# Antibody variants against translation initiation factor IF-1

A lone tyrosine, set on a strand between a glutamate and a leucine and just ahead of a two-proline loop, marks this site on translation initiation factor IF-1 from Verrucomicrobiota. The binder was an antibody Fv. All structures and binding effects described here were computed, not measured.

Target sequence: MPGEFTIRAKGIVREYLPPATFLVELANGHRLFARVPFKHRDKVSDIKSDSNVIVEISPTDFSNGVLVLDKD

Starting Fv: VH: EVQLVQSGAEVKKPGSSVKVSCKASGGTLRNYYVSWVRQAPGQGLEWMGGIIPIMGIANYAQKFQGRVTITADESTSTAYMELSSLRSEDTAVYYCARRNLLSPDYYFDSWGQGTLVTVSS VL: NFMLTQPHSVSESPGKTVTISCTRSSGNIGTQGVYWYQQRPGSAPTTVIYRNTNRPSGVPDRFSGSIDSSSNSASLTISGLKTEDEADYYCQSADVIASGYVFGGGTKLTVL

Predicted structure:
């Protein structure tokens, strides 16, 4: 099968957790830990508490994901 | 009401190591952030490091890098902090703290009772 | 690498209002949230403010937090002071560059 399947979801940043990890709350109230990719480590300080973000999540593991910080 | 229960006080010689435990009694550490914070006698709070147990990610304050190891055992709901190469200035009360992230309406931290570590020659 | 600077001590009479400042030396205060902790003698700290302005359940509404971007500072305000408010107070903020947390030096509040 082609490539790994991921889901993009909107969420709200709740907490910063070192290193470079955020607690994100989805619209359904689900909370997950979203990592900032190393290539975007300079952007971590720009991510504000209670701001809107997009996360990429594997459908097989909803406990953590990756913040989407760039357009394709 | 779940409490964090820490291991008992310890007296250590310089150059040795100490490992302090922090158990979430009747609860879990899995979906929490666990910090370790110390306080020397008469001094303020100093962050040492923390861990996200479900992600297995630990991070340490630069001051303690290379001397501190923080781990968690999810099956026993216990976090550990090990500090090596102890010096007299490491004499302090060591706290664990679990940040409660389960509900925006009932946010609070839970702190352990503290563990006194005395480093004496 | 930044510092959070608090006054060493403040005092005020019961029933009055006190404000404890927390000034960040570099970077923007409040972006990842400022936390305030109360520590009574001989006890572990407890959270009185999280994410700049929010109170945990069980914390009286006479405790309030605020951010002042122009002075790059956070403040803890305690109105209607009670003798049980006598404690040490610490602010905390994230240091994203060092990938950790920083505590302020602490403020001893005396209620006379």
């Amino acid at each position: 099968m082609p490539g790994e399947f991921t889901i993009r979801a909107k969420g709200i940043v709740r907490e910063y957790l070192p290193p470079a990890t955020f607690l994100v709350e989805l619209a359904n109230g689900h909370r997950l830990f979203a990592r900032v990719p190393f290539k975007h480590r300079d952007k971590v300080s720009d991510i504000k508490s209670d701001s809107n973000v997009i996360v990429e999540i594997s459908p097989t593991d909803f406990s953590n994901g990756v913040l989407v910080l760039d357009k394709d | 009401e779940v409490q964090l229960v820490q291991s008992g006080a310890e007296v250590k010689k310089p150059g040795s190591s100490v490992k302090v435990s922090c158990k979430a009694s009747g609860g879990t550490l899995r979906n929490y952030y666990v910090s370790w914070v110390r306080q020397a006698p008469g001094q303020g709070l100093e962050w040492m490091g923390g861990i996200i147990p479900i992600m297995g990610i630990a991070n340490y304050a630069q001051k303690f890098q290379g001397r501190v190891t923080i781990t968690a055992d999810e099956s026993t709901s216990t976090a550990y902090m090990e500090l090596s190469s102890l010096r007299s200035e490491d004499t302090a009360v060591y706290y664990c703290a679990r940040r409660n992230l389960l509900s925006p309406d009932y946010y609070f931290d839970s702190w352990g009772q503290g563990t006194l570590v005395t480093v004496s020659s | 690498n930044f510092m959070l600077t608090q006054p060493h001590s403040v005092s005020e009479s019961p029933g009055k209002t006190v404000t404890i400042s927390c000034t960040r030396s570099s970077g923007n205060i409040g972006t990842q949230g400022v936390y305030w902790y109360q520590q009574r003698p001989g006890s572990a700290p407890t959270t009185v403010i999280y994410r700049n302005t929010n109170r945990p359940s069980g914390v009286p509404d006479r405790f309030s937090g605020s951010i002042d971007s122009s002075s790059n500072s956070a403040s803890l305000t305690i109105s209607g002071l009670k003798t049980e408010d006598e404690a040490d107070y610490y602010c905390q903020s994230a240091d994203v560059i060092a990938s950790g947390y920083v505590f302020g030096g602490g403020t001893k509040l005396t209620v006379l």

Numbering is sequential along each chain. Binder residues carry a VH or VL label, and the template is the best design at any given step.

In the starting model, VL lay against target E15 and Y16 and the stretch from V44 to S49. VH covered target L17, P18 and P19 and the neighboring surface around T21, L23 and F33.

## Step 1: VH L102Q/VL T31Q

The pair VH L102Q/VL T31Q ranked worse than the starting design, which remained the template. VH L102 in CDR-H3 had only grazed target R31, while VL T31 in CDR-L1 had rested on target K48 and shared a backbone hydrogen bond with S49. The variant could not be placed reliably, so its contacts offer no explanation.

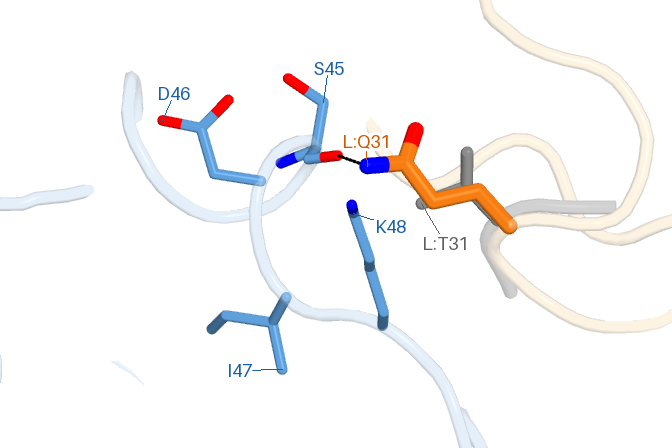
VL T31Q is shown near target I47 and K48, with the old side chain gray, the new one orange and target residues blue. These views use one predicted model apiece and draw its polar contacts as dashes; the text follows the consensus of the predictions, so the two can differ.

## Step 2: VH I54V

VH I54V was predicted to impair binding and was dropped. This CDR-H2 isoleucine had lain against target F33 and S63. Valine is a carbon smaller and may have reached them less well, but there was no trustworthy pose to confirm that.

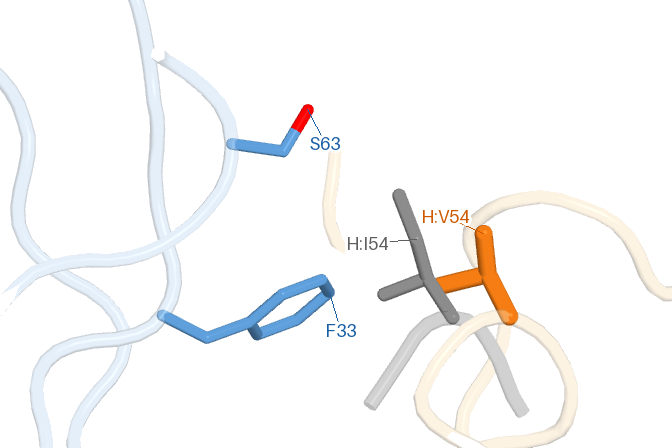
VH I54V is shown with target F33 and S63.

## Step 3: VH M55Y/VL Y101L

The calculation disfavored VH M55Y/VL Y101L, leaving the template unchanged. VH M55 in CDR-H2 had touched target N64. VL Y101 in CDR-L3 had leaned on target P18 and hydrogen-bonded to the Y16 backbone, a bond that a leucine side chain cannot make. That is a plausible cost, although the new pose was uncertain and the added bulk in VH could also have mattered.

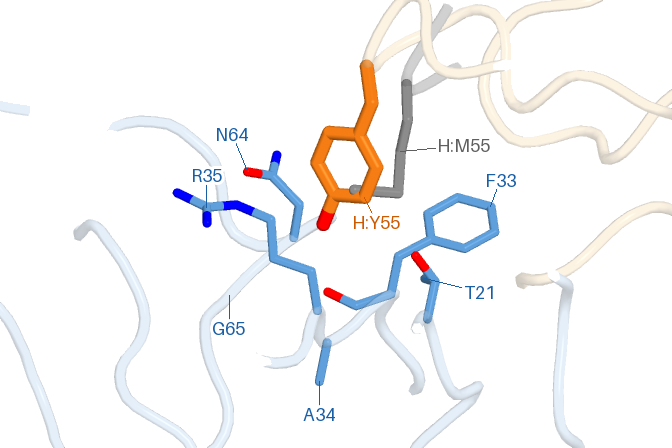
VH M55Y appears among target residues including F33, R35 and N64.

## Step 4: VL T31D/G33N

VL T31D/G33N came out ahead in the prediction and became the template. VL D31 kept the packing on target K48 and the backbone bond with S49, and added a salt bridge to the lysine. Where glycine had only brushed target S49, VL N33 hydrogen-bonded to target E15 and the R14 backbone.

Elsewhere, VL R51 no longer sat close to the like-charged target R14, and VH L101 gained contact with target F33. Better polar matching along CDR-L1 probably helped, but the two contributions cannot be separated.

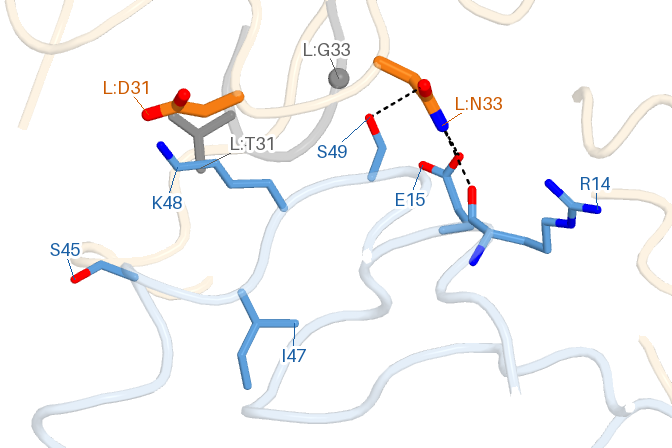
VL T31D/G33N is shown beside target R14, E15, K48 and S49.

## Step 5: VH P104W/VL V96H

VH P104W/VL V96H gave a poorer predicted binder and was set aside. In CDR-H3, tryptophan reached target G29, whereas proline had skimmed R31. In CDR-L3, histidine kept valine's contacts with target Y16 and S45 but lost V44. VH L102 gained packing on target R31 and F33, while VH W47 left target P18. A compact nonpolar residue may suit the space beside the target helix better, though the tryptophan could equally be responsible.

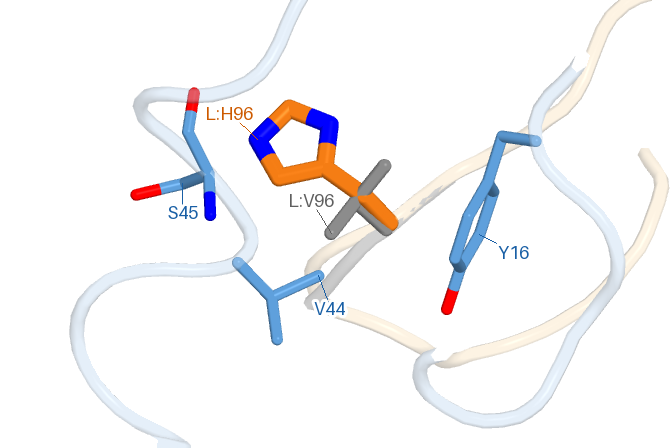
VL V96H is drawn with target Y16, V44 and S45.

## Step 6: VH L101W

VH L101W ranked about level with the template, so leucine stayed. Tryptophan preserved this CDR-H3 position's packing on target L23 and F33 and its backbone bond to R31. It gave up target L17, however, and VH Y33 lost a hydrogen bond to the target P18 backbone. The hydrophobic patch apparently accepted a larger ring without rewarding it.

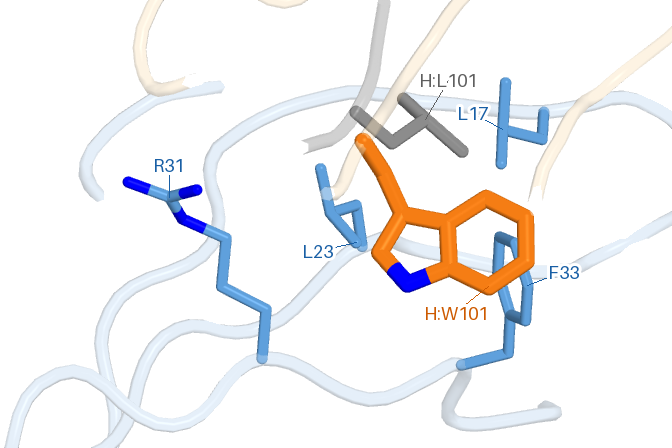
VH L101W is shown with target L17, L23, R31 and F33.

## Step 7: VH N59E/VL D95Y

VH N59E/VL D95Y came out behind in the prediction and was not kept. In CDR-H2, glutamate lay on target P18 and P19 as asparagine had. VL D95 in CDR-L3 had been marginally in touch with target Y16, but tyrosine found no lasting partner, and VL V96 lost target S45. Either an uncompensated charge against the prolines or a disturbed CDR-L3 could account for the result.

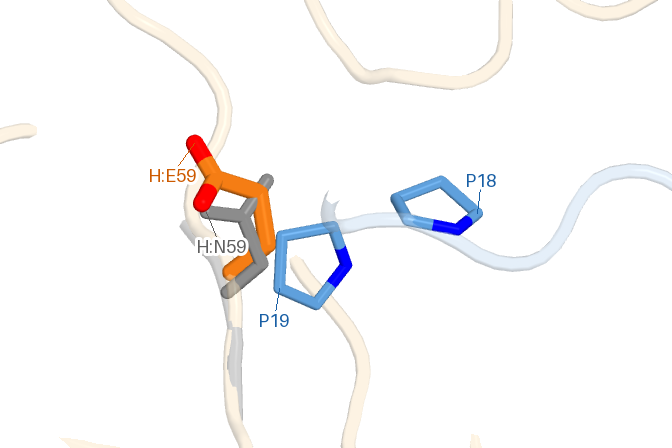
VH N59E appears beside target P18 and P19.

## Step 8: VH P104S/VL D31S

VH P104S/VL D31S was disfavored by the calculation, and the template stood. Serine in CDR-H3 remained at the fringe of target R31, much like proline. In CDR-L1, serine scarcely reached target K48, forfeiting the salt bridge and the backbone bond with S49. VL Y101 also lost its bond to the target Y16 backbone. Removal of the aspartate is the likelier cause, although it was not tested alone.

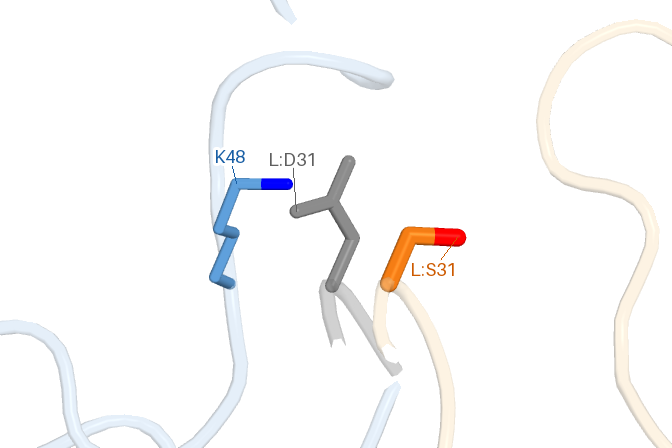
VL D31S is shown with target K48.

## Step 9: VH M55L/L101P

Predicted binding was essentially unchanged by VH M55L/L101P, which was not carried forward. VH L55 retained methionine's contact with target F33 but not R35. VH P101 still covered target L17, L23 and F33, without the backbone bond to R31. Its neighbor VH L102 settled onto target R31, L32 and F33, perhaps making up the difference.

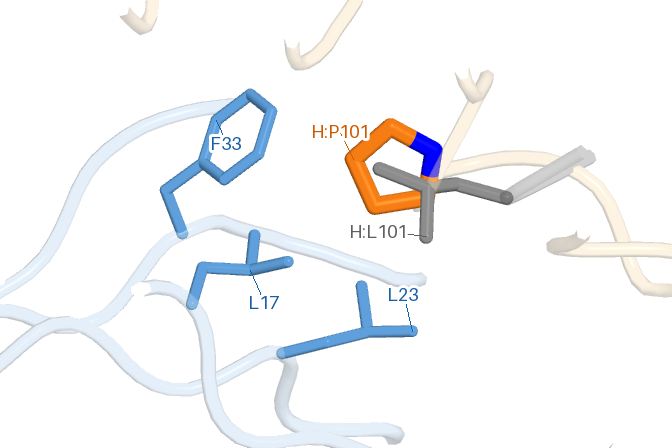
VH L101P is drawn with target L17, L23 and F33.

## Step 10: VH Y33T/I54L

VH Y33T/I54L roughly tied with the template and did not replace it. The CDR-H1 tyrosine had covered target L17 and P18 and bonded to the P18 backbone, whereas threonine only grazed L17. Leucine, like isoleucine, lay on target F33. VH M55 gained target T21, and VL Y101 lost its bond to target Y16. The contacts do not readily explain why these losses cost so little.

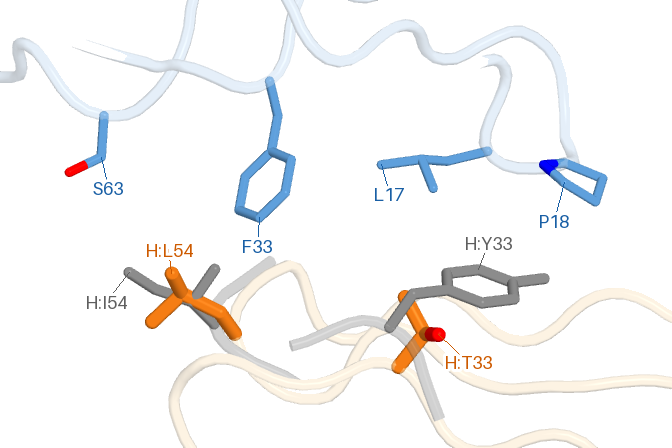
VH Y33T/I54L is shown with target L17, P18, F33 and S63.

## Step 11: VL G100A

VL G100A was predicted to improve binding and entered the template. Glycine and alanine each made only glancing contact with target P18, so the interface gives no clear reason. Alanine restricts the backbone more than glycine and may have steadied CDR-L3.

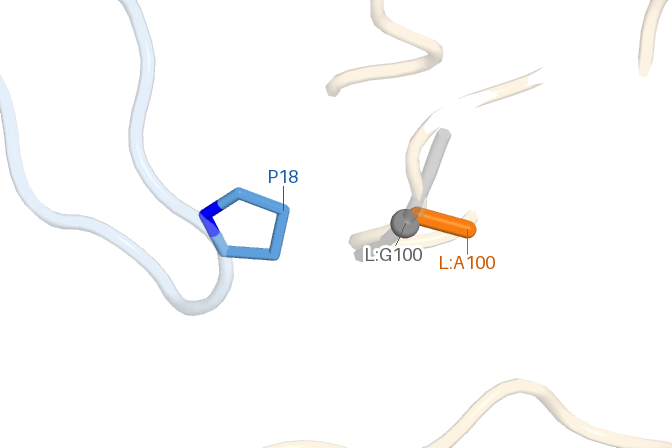
VL G100A appears next to target P18.

## Step 12: VH N59P

With VH N59P the design ranked worse, and asparagine was retained. Proline still met target P18 and P19, and VL S99 gained a hydrogen bond to target Y16. Along CDR-H2, however, VH I52 lost target T21 and VH M55 lost target R35. Proline's constrained backbone may have shifted the loop even while the local packing survived.

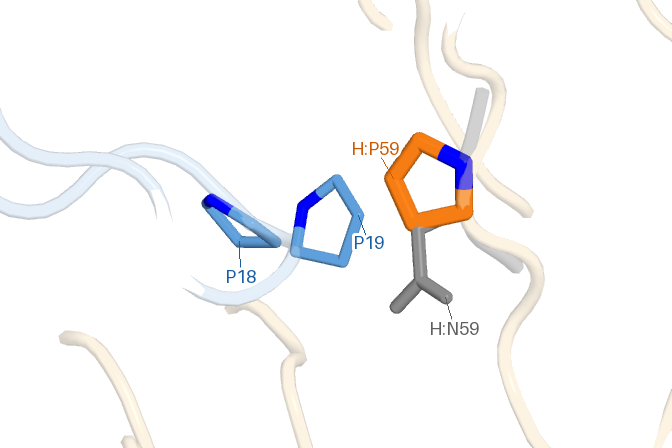
VH N59P is shown beside target P18 and P19.

## Step 13: VH M55Q/R99N

The VH M55Q/R99N variant was a poorer predicted binder and was discarded. Glutamine exchanged methionine's packing on target F33 and R35 for a hydrogen bond to N64. VH R99 in CDR-H3 had lain against target E15 in a salt bridge, and the shorter, neutral asparagine made no stable contact. Losing that charge pair is a likely cost, though the glutamine may share the blame.

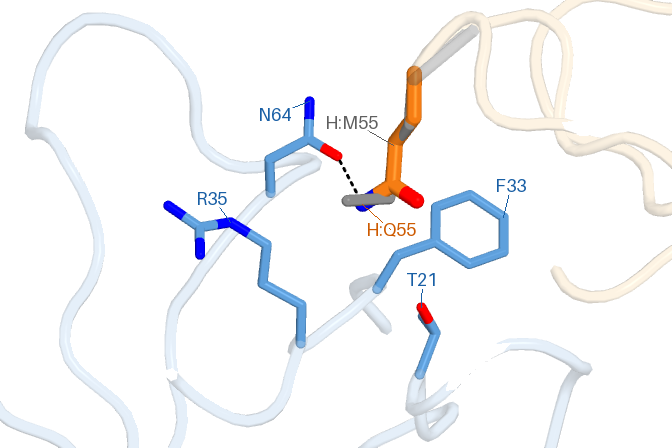
VH M55Q is drawn with target T21, F33, R35 and N64.

## Step 14: VL I97L

The calculation was about neutral on VL I97L, so the template kept isoleucine. This CDR-L3 residue had packed against target S45, which leucine hardly reached. VH L102 gained a backbone bond to target R31, while VH R99 lost its packing on target E15. These changes may have offset one another.

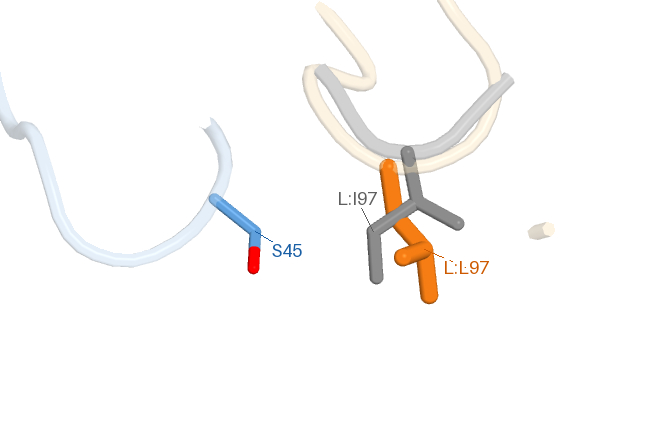
VL I97L is shown near target S45.

## Step 15: VH I52Q/Y107F

VH I52Q/Y107F was favored by the calculation and became the template. In CDR-H2, isoleucine had touched target L17, T21 and F33. Glutamine concentrated on T21, packing against it and forming a hydrogen bond, while VH M55 lost target F33. Neither aromatic residue at VH 107 in CDR-H3 engaged the target consistently. Giving the threonine a polar partner is an attractive explanation, but an indirect effect of the phenylalanine cannot be excluded.

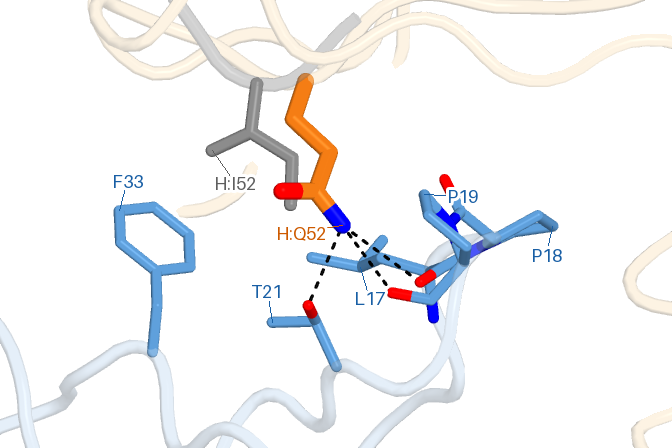
VH I52Q appears among target residues including L17, T21 and F33.

## The best design

The design from step 15 was the best overall, carrying VH I52Q/Y107F and VL T31D/G33N/G100A. It ranked far better than the start, and its interface was predicted with moderate confidence.

Final Fv: VH: EVQLVQSGAEVKKPGSSVKVSCKASGGTLRNYYVSWVRQAPGQGLEWMGGIQPIMGIANYAQKFQGRVTITADESTSTAYMELSSLRSEDTAVYYCARRNLLSPDYFFDSWGQGTLVTVSS VL: NFMLTQPHSVSESPGKTVTISCTRSSGNIGDQNVYWYQQRPGSAPTTVIYRNTNRPSGVPDRFSGSIDSSSNSASLTISGLKTEDEADYYCQSADVIASAYVFGGGTKLTVL

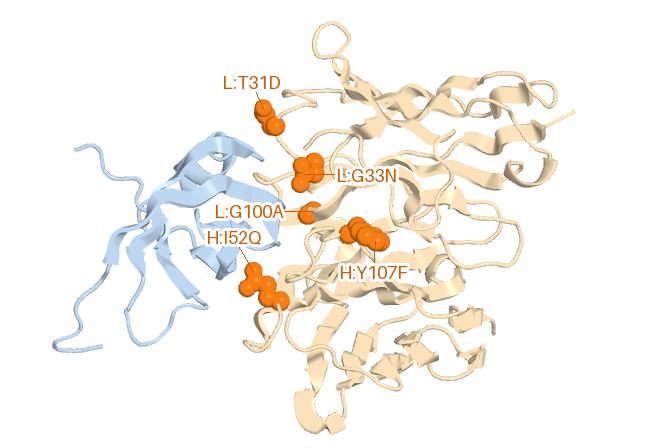
The whole final complex is shown with the target pale blue, the binder pale orange and the side chains that differ from the start as orange spheres.

## What this target wants from a binder

The predictions favor complementary partners for the site's charged residues: aspartate at VL 31 for target K48, and arginine at VH 99, asparagine at VL 33 and tyrosine at VL 35 around target E15. They also favor glutamine at VH 52, facing target T21, together with phenylalanine at VH 107. These preferences rest on paired substitutions or, for VL Y35, on modelled contacts alone.

Around target Y16 and P18, the favored arrangement has a compact valine at VL 96, a hydrogen-bonding tyrosine at VL 101 and alanine rather than glycine at VL 100. The patch around target L17 and F33 takes a nonpolar residue at VH 101, where variants with leucine, tryptophan and proline ranked alike.

The clearest things to avoid are valine at VH 54 and proline at VH 59, each disfavored alone. With less certainty, the predictions also argue against removing either salt bridge, placing an acid against the target's prolines, or putting larger rings at VL 95 and VL 96.